# Mutating a minibinder against a nicotinamidase-like amidase

The target is a nicotinamidase-like amidase from Alphaproteobacteria, possibly one domain of a larger protein. Its binding site spans helices and loops, combining nonpolar patches, exposed backbone and charged side chains.

Target sequence: MTLGLDPQATALLLIDPQNWTLGMPIQPHPRHELVQRAAALIEALRSAGGTVILTRAAFSGGYADMLRTPVDVELRVPEGGIPAASLAFDDEIETAGYDVAITKRQWSAFYGTELDLQLRRRNIATVLIGGVMTNFGVESTARDAWQHNYSTIVVEDLCSSLADDMHRFSVEKILPRVARVRSLNNVLTNLPIA

Starting binder, 86 residues: MKNENENLTKEEAKALFDETDALYEKAFKKVREKHGDFPSEPFQDLLLLKIKYRGYKYEYEKNGTINGKEFSEMYAALDKLKKFLE

The binder meets the site through its first two helices and the loop between them. Each variant is made from, and compared with, the template, meaning the best design so far. All structures and outcomes here are model predictions, not experimental findings.

## p.Lys50Gln

Is it true that p.Lys50Gln would impair recognition of the target? No, predicted recognition improves, and this variant becomes the template.

In the binder's second helix, Lys50 hydrogen-bonds to the backbone of target Gly23. Gln50 only brushes target Gly23, Met24 and Pro25, while binder Arg54 takes over the backbone bond. Removing a positive charge one turn away may help that arginine settle.

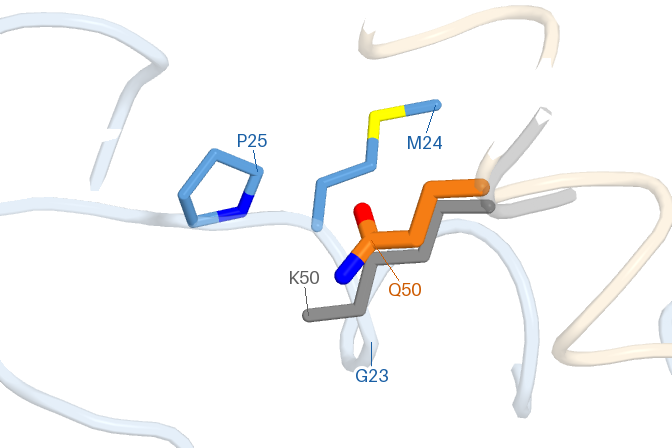
The p.Lys50Gln site, with the old side chain in gray, the new in orange, and target Gly23, Met24 and Pro25 in blue. Here and below, any dashes link polar atoms that lie close in one sampled model; a bond that most other predictions lack is treated as absent in the text.

## p.Tyr58Arg

Is binding impaired by p.Tyr58Arg? Yes, predicted binding is severely impaired, so the template stays.

Binder Tyr58, in the second helix, rests against target Asn19 and Ala85 and hydrogen-bonds to the target's Asn19 backbone and Arg31. Arg58 instead forms a salt bridge with target Asp91, and the binder sits differently. The new charge pair apparently cannot replace a ring that both packs and hydrogen-bonds.

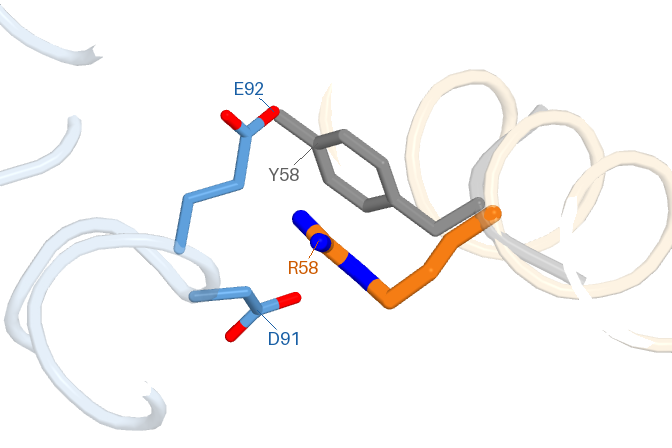
The p.Tyr58Arg site near target Asp91 and Glu92, with the old binder laid onto the new pose.

## p.Phe43Ala and p.Asp45Glu

Do p.Phe43Ala and p.Asp45Glu together reduce the binder's hold? Yes, the modelled hold is reduced, and neither is kept.

Both lie in the second helix. Ala43 loses the phenylalanine's contacts with target Pro25 and Leu162, whereas Glu45 preserves the salt bridge to target Arg76. Binder Arg32 and Gln44 also lose hydrogen bonds, although binder Lys62 gains a salt bridge to target Asp91. The missing ring is a plausible cause, but this variant cannot separate the mutations.

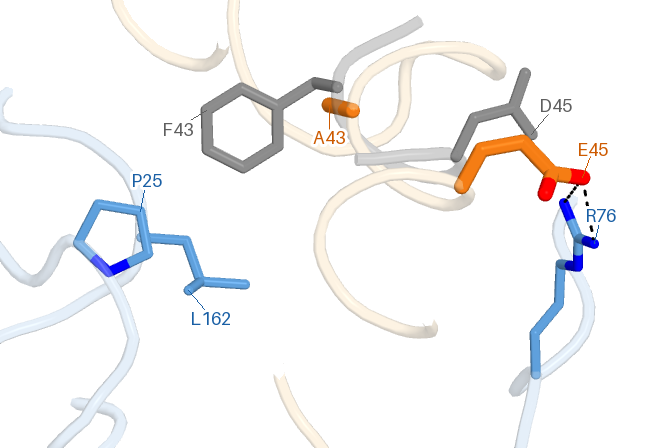
Mutations p.Phe43Ala and p.Asp45Glu with target Pro25, Arg76 and Leu162.

## p.Phe38Met

Is the p.Phe38Met variant worth pursuing? No, it is predicted to bind worse.

From the binder's loop, Phe38 nestles against target Phe136, Leu162 and Met166. Methionine retains only Leu162, and binder Glu41 and Gln44 lose their polar links to target Arg76. Although nonpolar, a slender methionine seems to cover this patch less well than a broad ring.

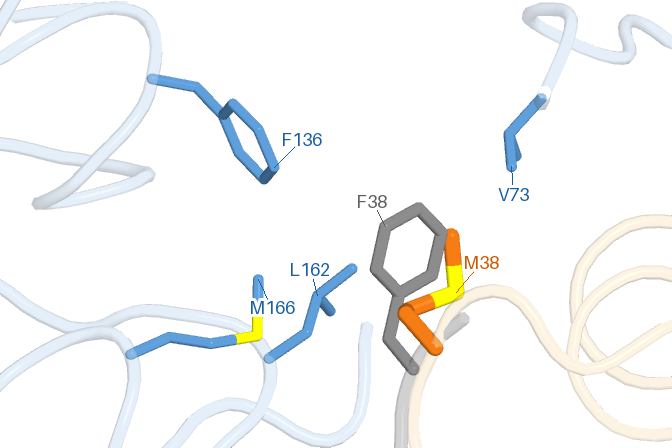
Mutation p.Phe38Met with target Val73, Phe136, Leu162 and Met166.

## p.Phe38Asp and p.Leu48Phe

With p.Phe38Asp and p.Leu48Phe, does the binder hold on as well as before? No, it is expected to hold on far less well, and both are dropped.

In the template, Phe38 covers the patch around target Phe136, and second-helix Leu48 lies against target Val77 and Pro78. The variant cannot be placed reliably, so its contacts are unknown. A charge facing a nonpolar patch could be costly, as could extra bulk at binder position 48.

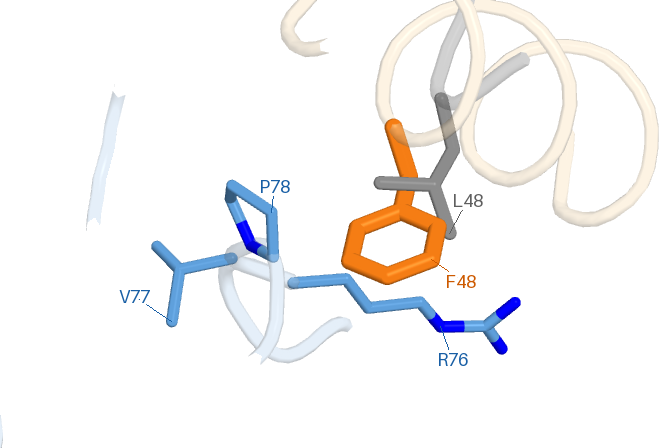
Mutation p.Leu48Phe with target Arg76, Val77 and Pro78.

## p.Tyr24Phe and p.Leu81Ala

What do p.Tyr24Phe and p.Leu81Ala do to the interaction? They tighten it in the prediction, and both enter the template.

Binder positions 24 and 81, in the first and third helices, make no consistent target contact before or after. Binder Arg54 stops packing against target Gly23. These contacts do not explain the gain, and neither mutation can be credited alone.

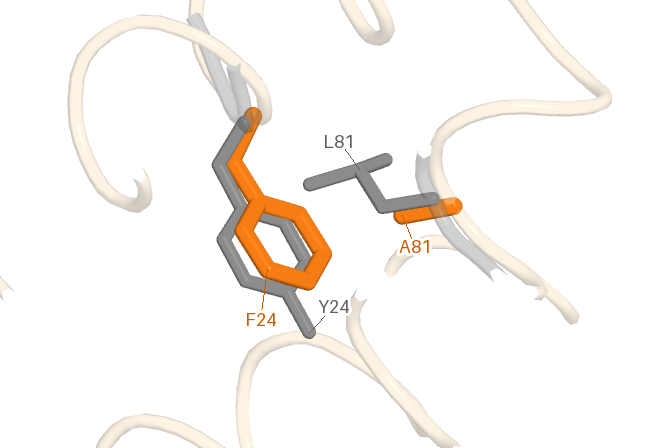
Mutations p.Tyr24Phe and p.Leu81Ala, with no target residue near enough to draw.

## p.Arg32Met

Is it true that p.Arg32Met would impair recognition? Yes, computed recognition suffers greatly, and arginine stays.

From the binder's first helix, Arg32 hydrogen-bonds to the backbones of target Pro25 and Leu162 and leans on target Gln27. Met32 merely grazes that glutamine. Methionine's side chain cannot donate hydrogen bonds, so the likely cost is the bridge between two target loops.

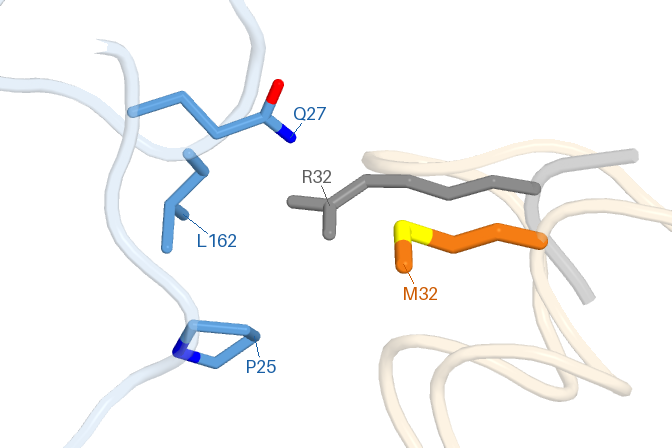
Mutation p.Arg32Met with target Pro25, Gln27 and Leu162.

## p.Asp45Ile

Is binding impaired by p.Asp45Ile? No, predicted binding is roughly preserved, though the template keeps aspartate.

The salt bridge from binder Asp45 to target Arg76 gives way to a glancing contact, while binder Arg54 regains packing against target Gly23. This bridge appears dispensable, perhaps because binder Glu41 and Gln44 can also engage that target arginine.

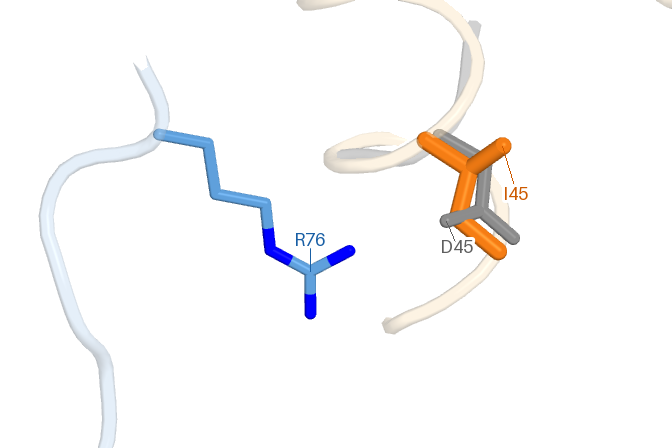
Mutation p.Asp45Ile beside target Arg76.

## p.Leu48Gly

Is the p.Leu48Gly variant worth pursuing? No, its modelled binding is worse.

Binder Leu48 covers target Val77 and Pro78, whereas glycine makes no lasting contact. Lost nonpolar packing probably matters, and glycine's flexibility may also unsettle the second helix.

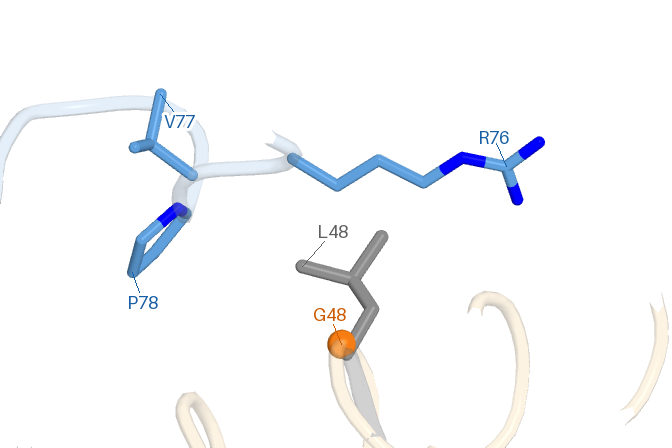
Mutation p.Leu48Gly with target Arg76, Val77 and Pro78.

## p.Asp37Ile

Does the p.Asp37Ile variant hold on as well as before? No, its predicted hold is far weaker, and it is set aside.

In the binder's loop, Asp37 touches target Ala163 and sits near the similarly charged target Asp165. Isoleucine removes that repulsion but only skims target Leu162 and Ala163. Binder Phe38 loses target Met166, and binder Arg54 approaches the positive target Arg31, although new hydrogen bonds form elsewhere. Aspartate may support a loop shape that positions the neighboring ring.

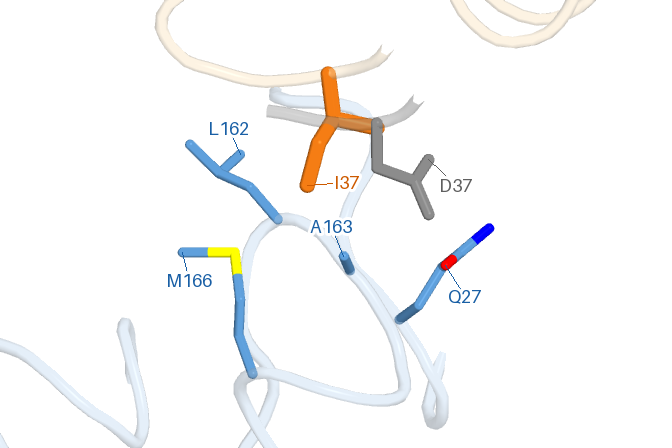
Mutation p.Asp37Ile with target Gln27, Leu162, Ala163 and Met166.

## p.Phe43His

What does p.Phe43His do to the interaction? It greatly loosens the computed interaction, so phenylalanine remains.

Here both rings make only light contact with target Pro25 and Leu162, so direct contacts explain little. However, binder Arg32 loses its bond to the target's Leu162 backbone, as it does in the Ala43 variant. Phenylalanine may help keep that region in place.

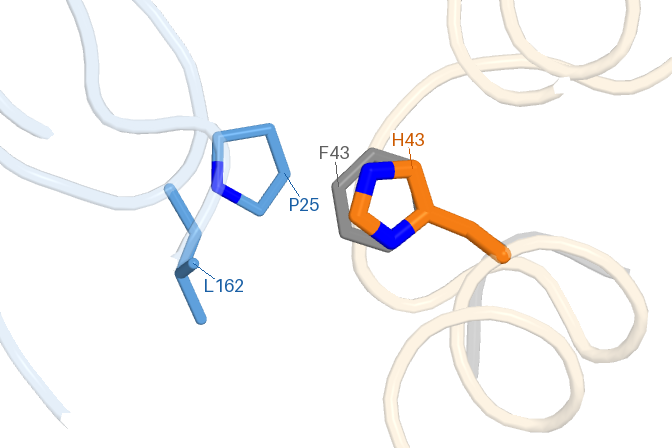
Mutation p.Phe43His with target Pro25 and Leu162.

## p.Phe38Pro

Is it true that p.Phe38Pro would impair recognition? Yes, predicted recognition declines, and the template is unchanged.

Like methionine, proline keeps target Leu162 but loses target Phe136 and Met166. Binder Ile51 also parts from target Pro78. The repeated pattern suggests that this loop position needs to span the whole patch.

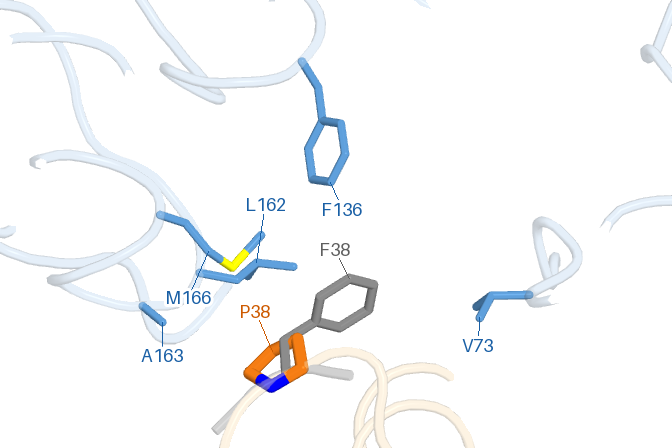
Mutation p.Phe38Pro with target residues including Phe136, Leu162 and Met166.

## p.Ile51Met and p.Tyr58Lys

Is binding impaired by p.Ile51Met with p.Tyr58Lys? Yes, modelled binding is much poorer, and neither carries forward.

In the binder's second helix, Ile51 contacts target Met24 and Pro78, while Met51 meets target Trp20, Pro78 and Ile82. Binder Lys58 keeps target Ala85 and pairs with target Asp91, but loses the tyrosine's contacts with target Asn19, Arg31 and Ser86. The resemblance to p.Tyr58Arg points toward the lost tyrosine, though methionine may contribute.

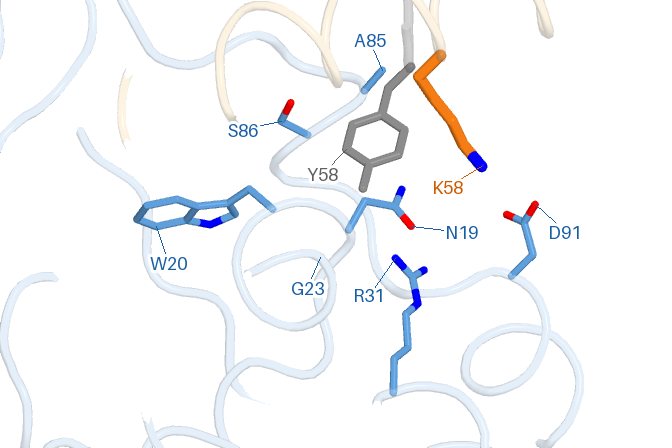
Mutation p.Tyr58Lys with target residues including Asn19, Arg31, Ala85, Ser86 and Asp91.

## p.Arg54Lys

Does p.Arg54Lys reduce the binder's hold? No, the predicted hold becomes firmer, making this the template.

Either side chain hydrogen-bonds from the second helix to the backbone of target Gly23. With lysine, binder Phe43 settles against target Leu162 and binder Glu59 against target Ala85. The smaller charged group may allow closer seating while preserving the bond.

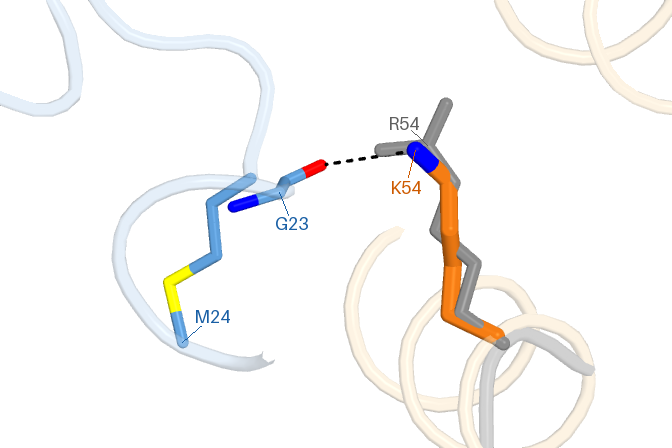
Mutation p.Arg54Lys with target Gly23 and Met24.

## p.Phe43Val and p.Gln44Glu

Is the variant combining p.Phe43Val and p.Gln44Glu worth pursuing? No, it is expected to bind far worse.

In the binder's second helix, Val43 loses target Leu162. Binder Gln44 lies against and hydrogen-bonds to target Arg76, but Glu44 only brushes it and target Val73 and Glu74. Binder Glu41 also loses its salt bridge to that arginine. Adding an opposite charge thus guarantees no pairing, although the two mutations' effects remain entangled.

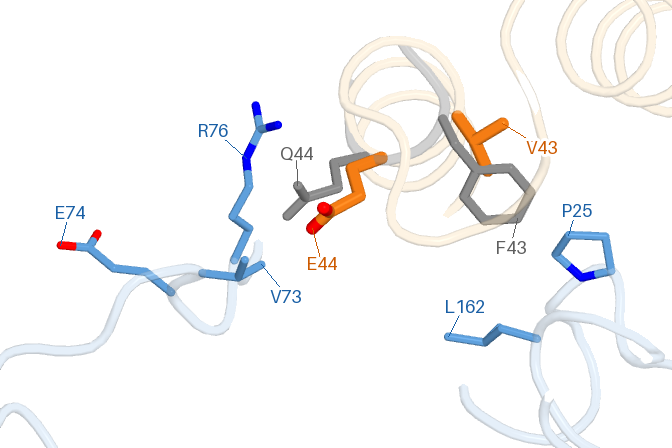
Mutations p.Phe43Val and p.Gln44Glu with target Pro25, Val73, Glu74, Arg76 and Leu162.

## What the target wants from a binder

The best design carries p.Tyr24Phe, p.Lys50Gln, p.Arg54Lys and p.Leu81Ala. It is predicted to bind far better than the start, with a confidently modelled interface.

Final sequence: MKNENENLTKEEAKALFDETDALFEKAFKKVREKHGDFPSEPFQDLLLLQIKYKGYKYEYEKNGTINGKEFSEMYAALDKAKKFLE

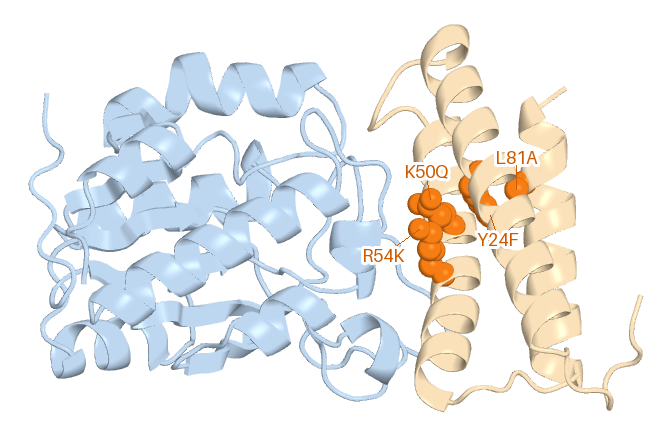
The final complex, with the target pale blue, the binder pale orange and the mutated side chains as orange spheres.

The predictions favor nonpolar coverage: binder Phe38 across target Phe136, Leu162 and Met166, binder Phe43 beside target Leu162, and binder Leu48 on target Val77 and Pro78. Binder Leu47 and Ile51 add packing around target Met24, though neither is tested alone.

They also favor side chains that hydrogen-bond to the target's backbone, namely binder Arg32, Lys54 and Tyr58. Neutral glutamine is preferred over lysine at binder position 50, and aspartate over isoleucine at 37. Binder Phe24 and Ala81 help as a pair, while position 45 tolerates losing its salt bridge.

The predictions disfavor replacing the interface phenylalanines at 38 and 43, stripping the side chain from position 48, removing the hydrogen-bond donor at 32, or trading the tyrosine at 58 for a salt bridge to target Asp91.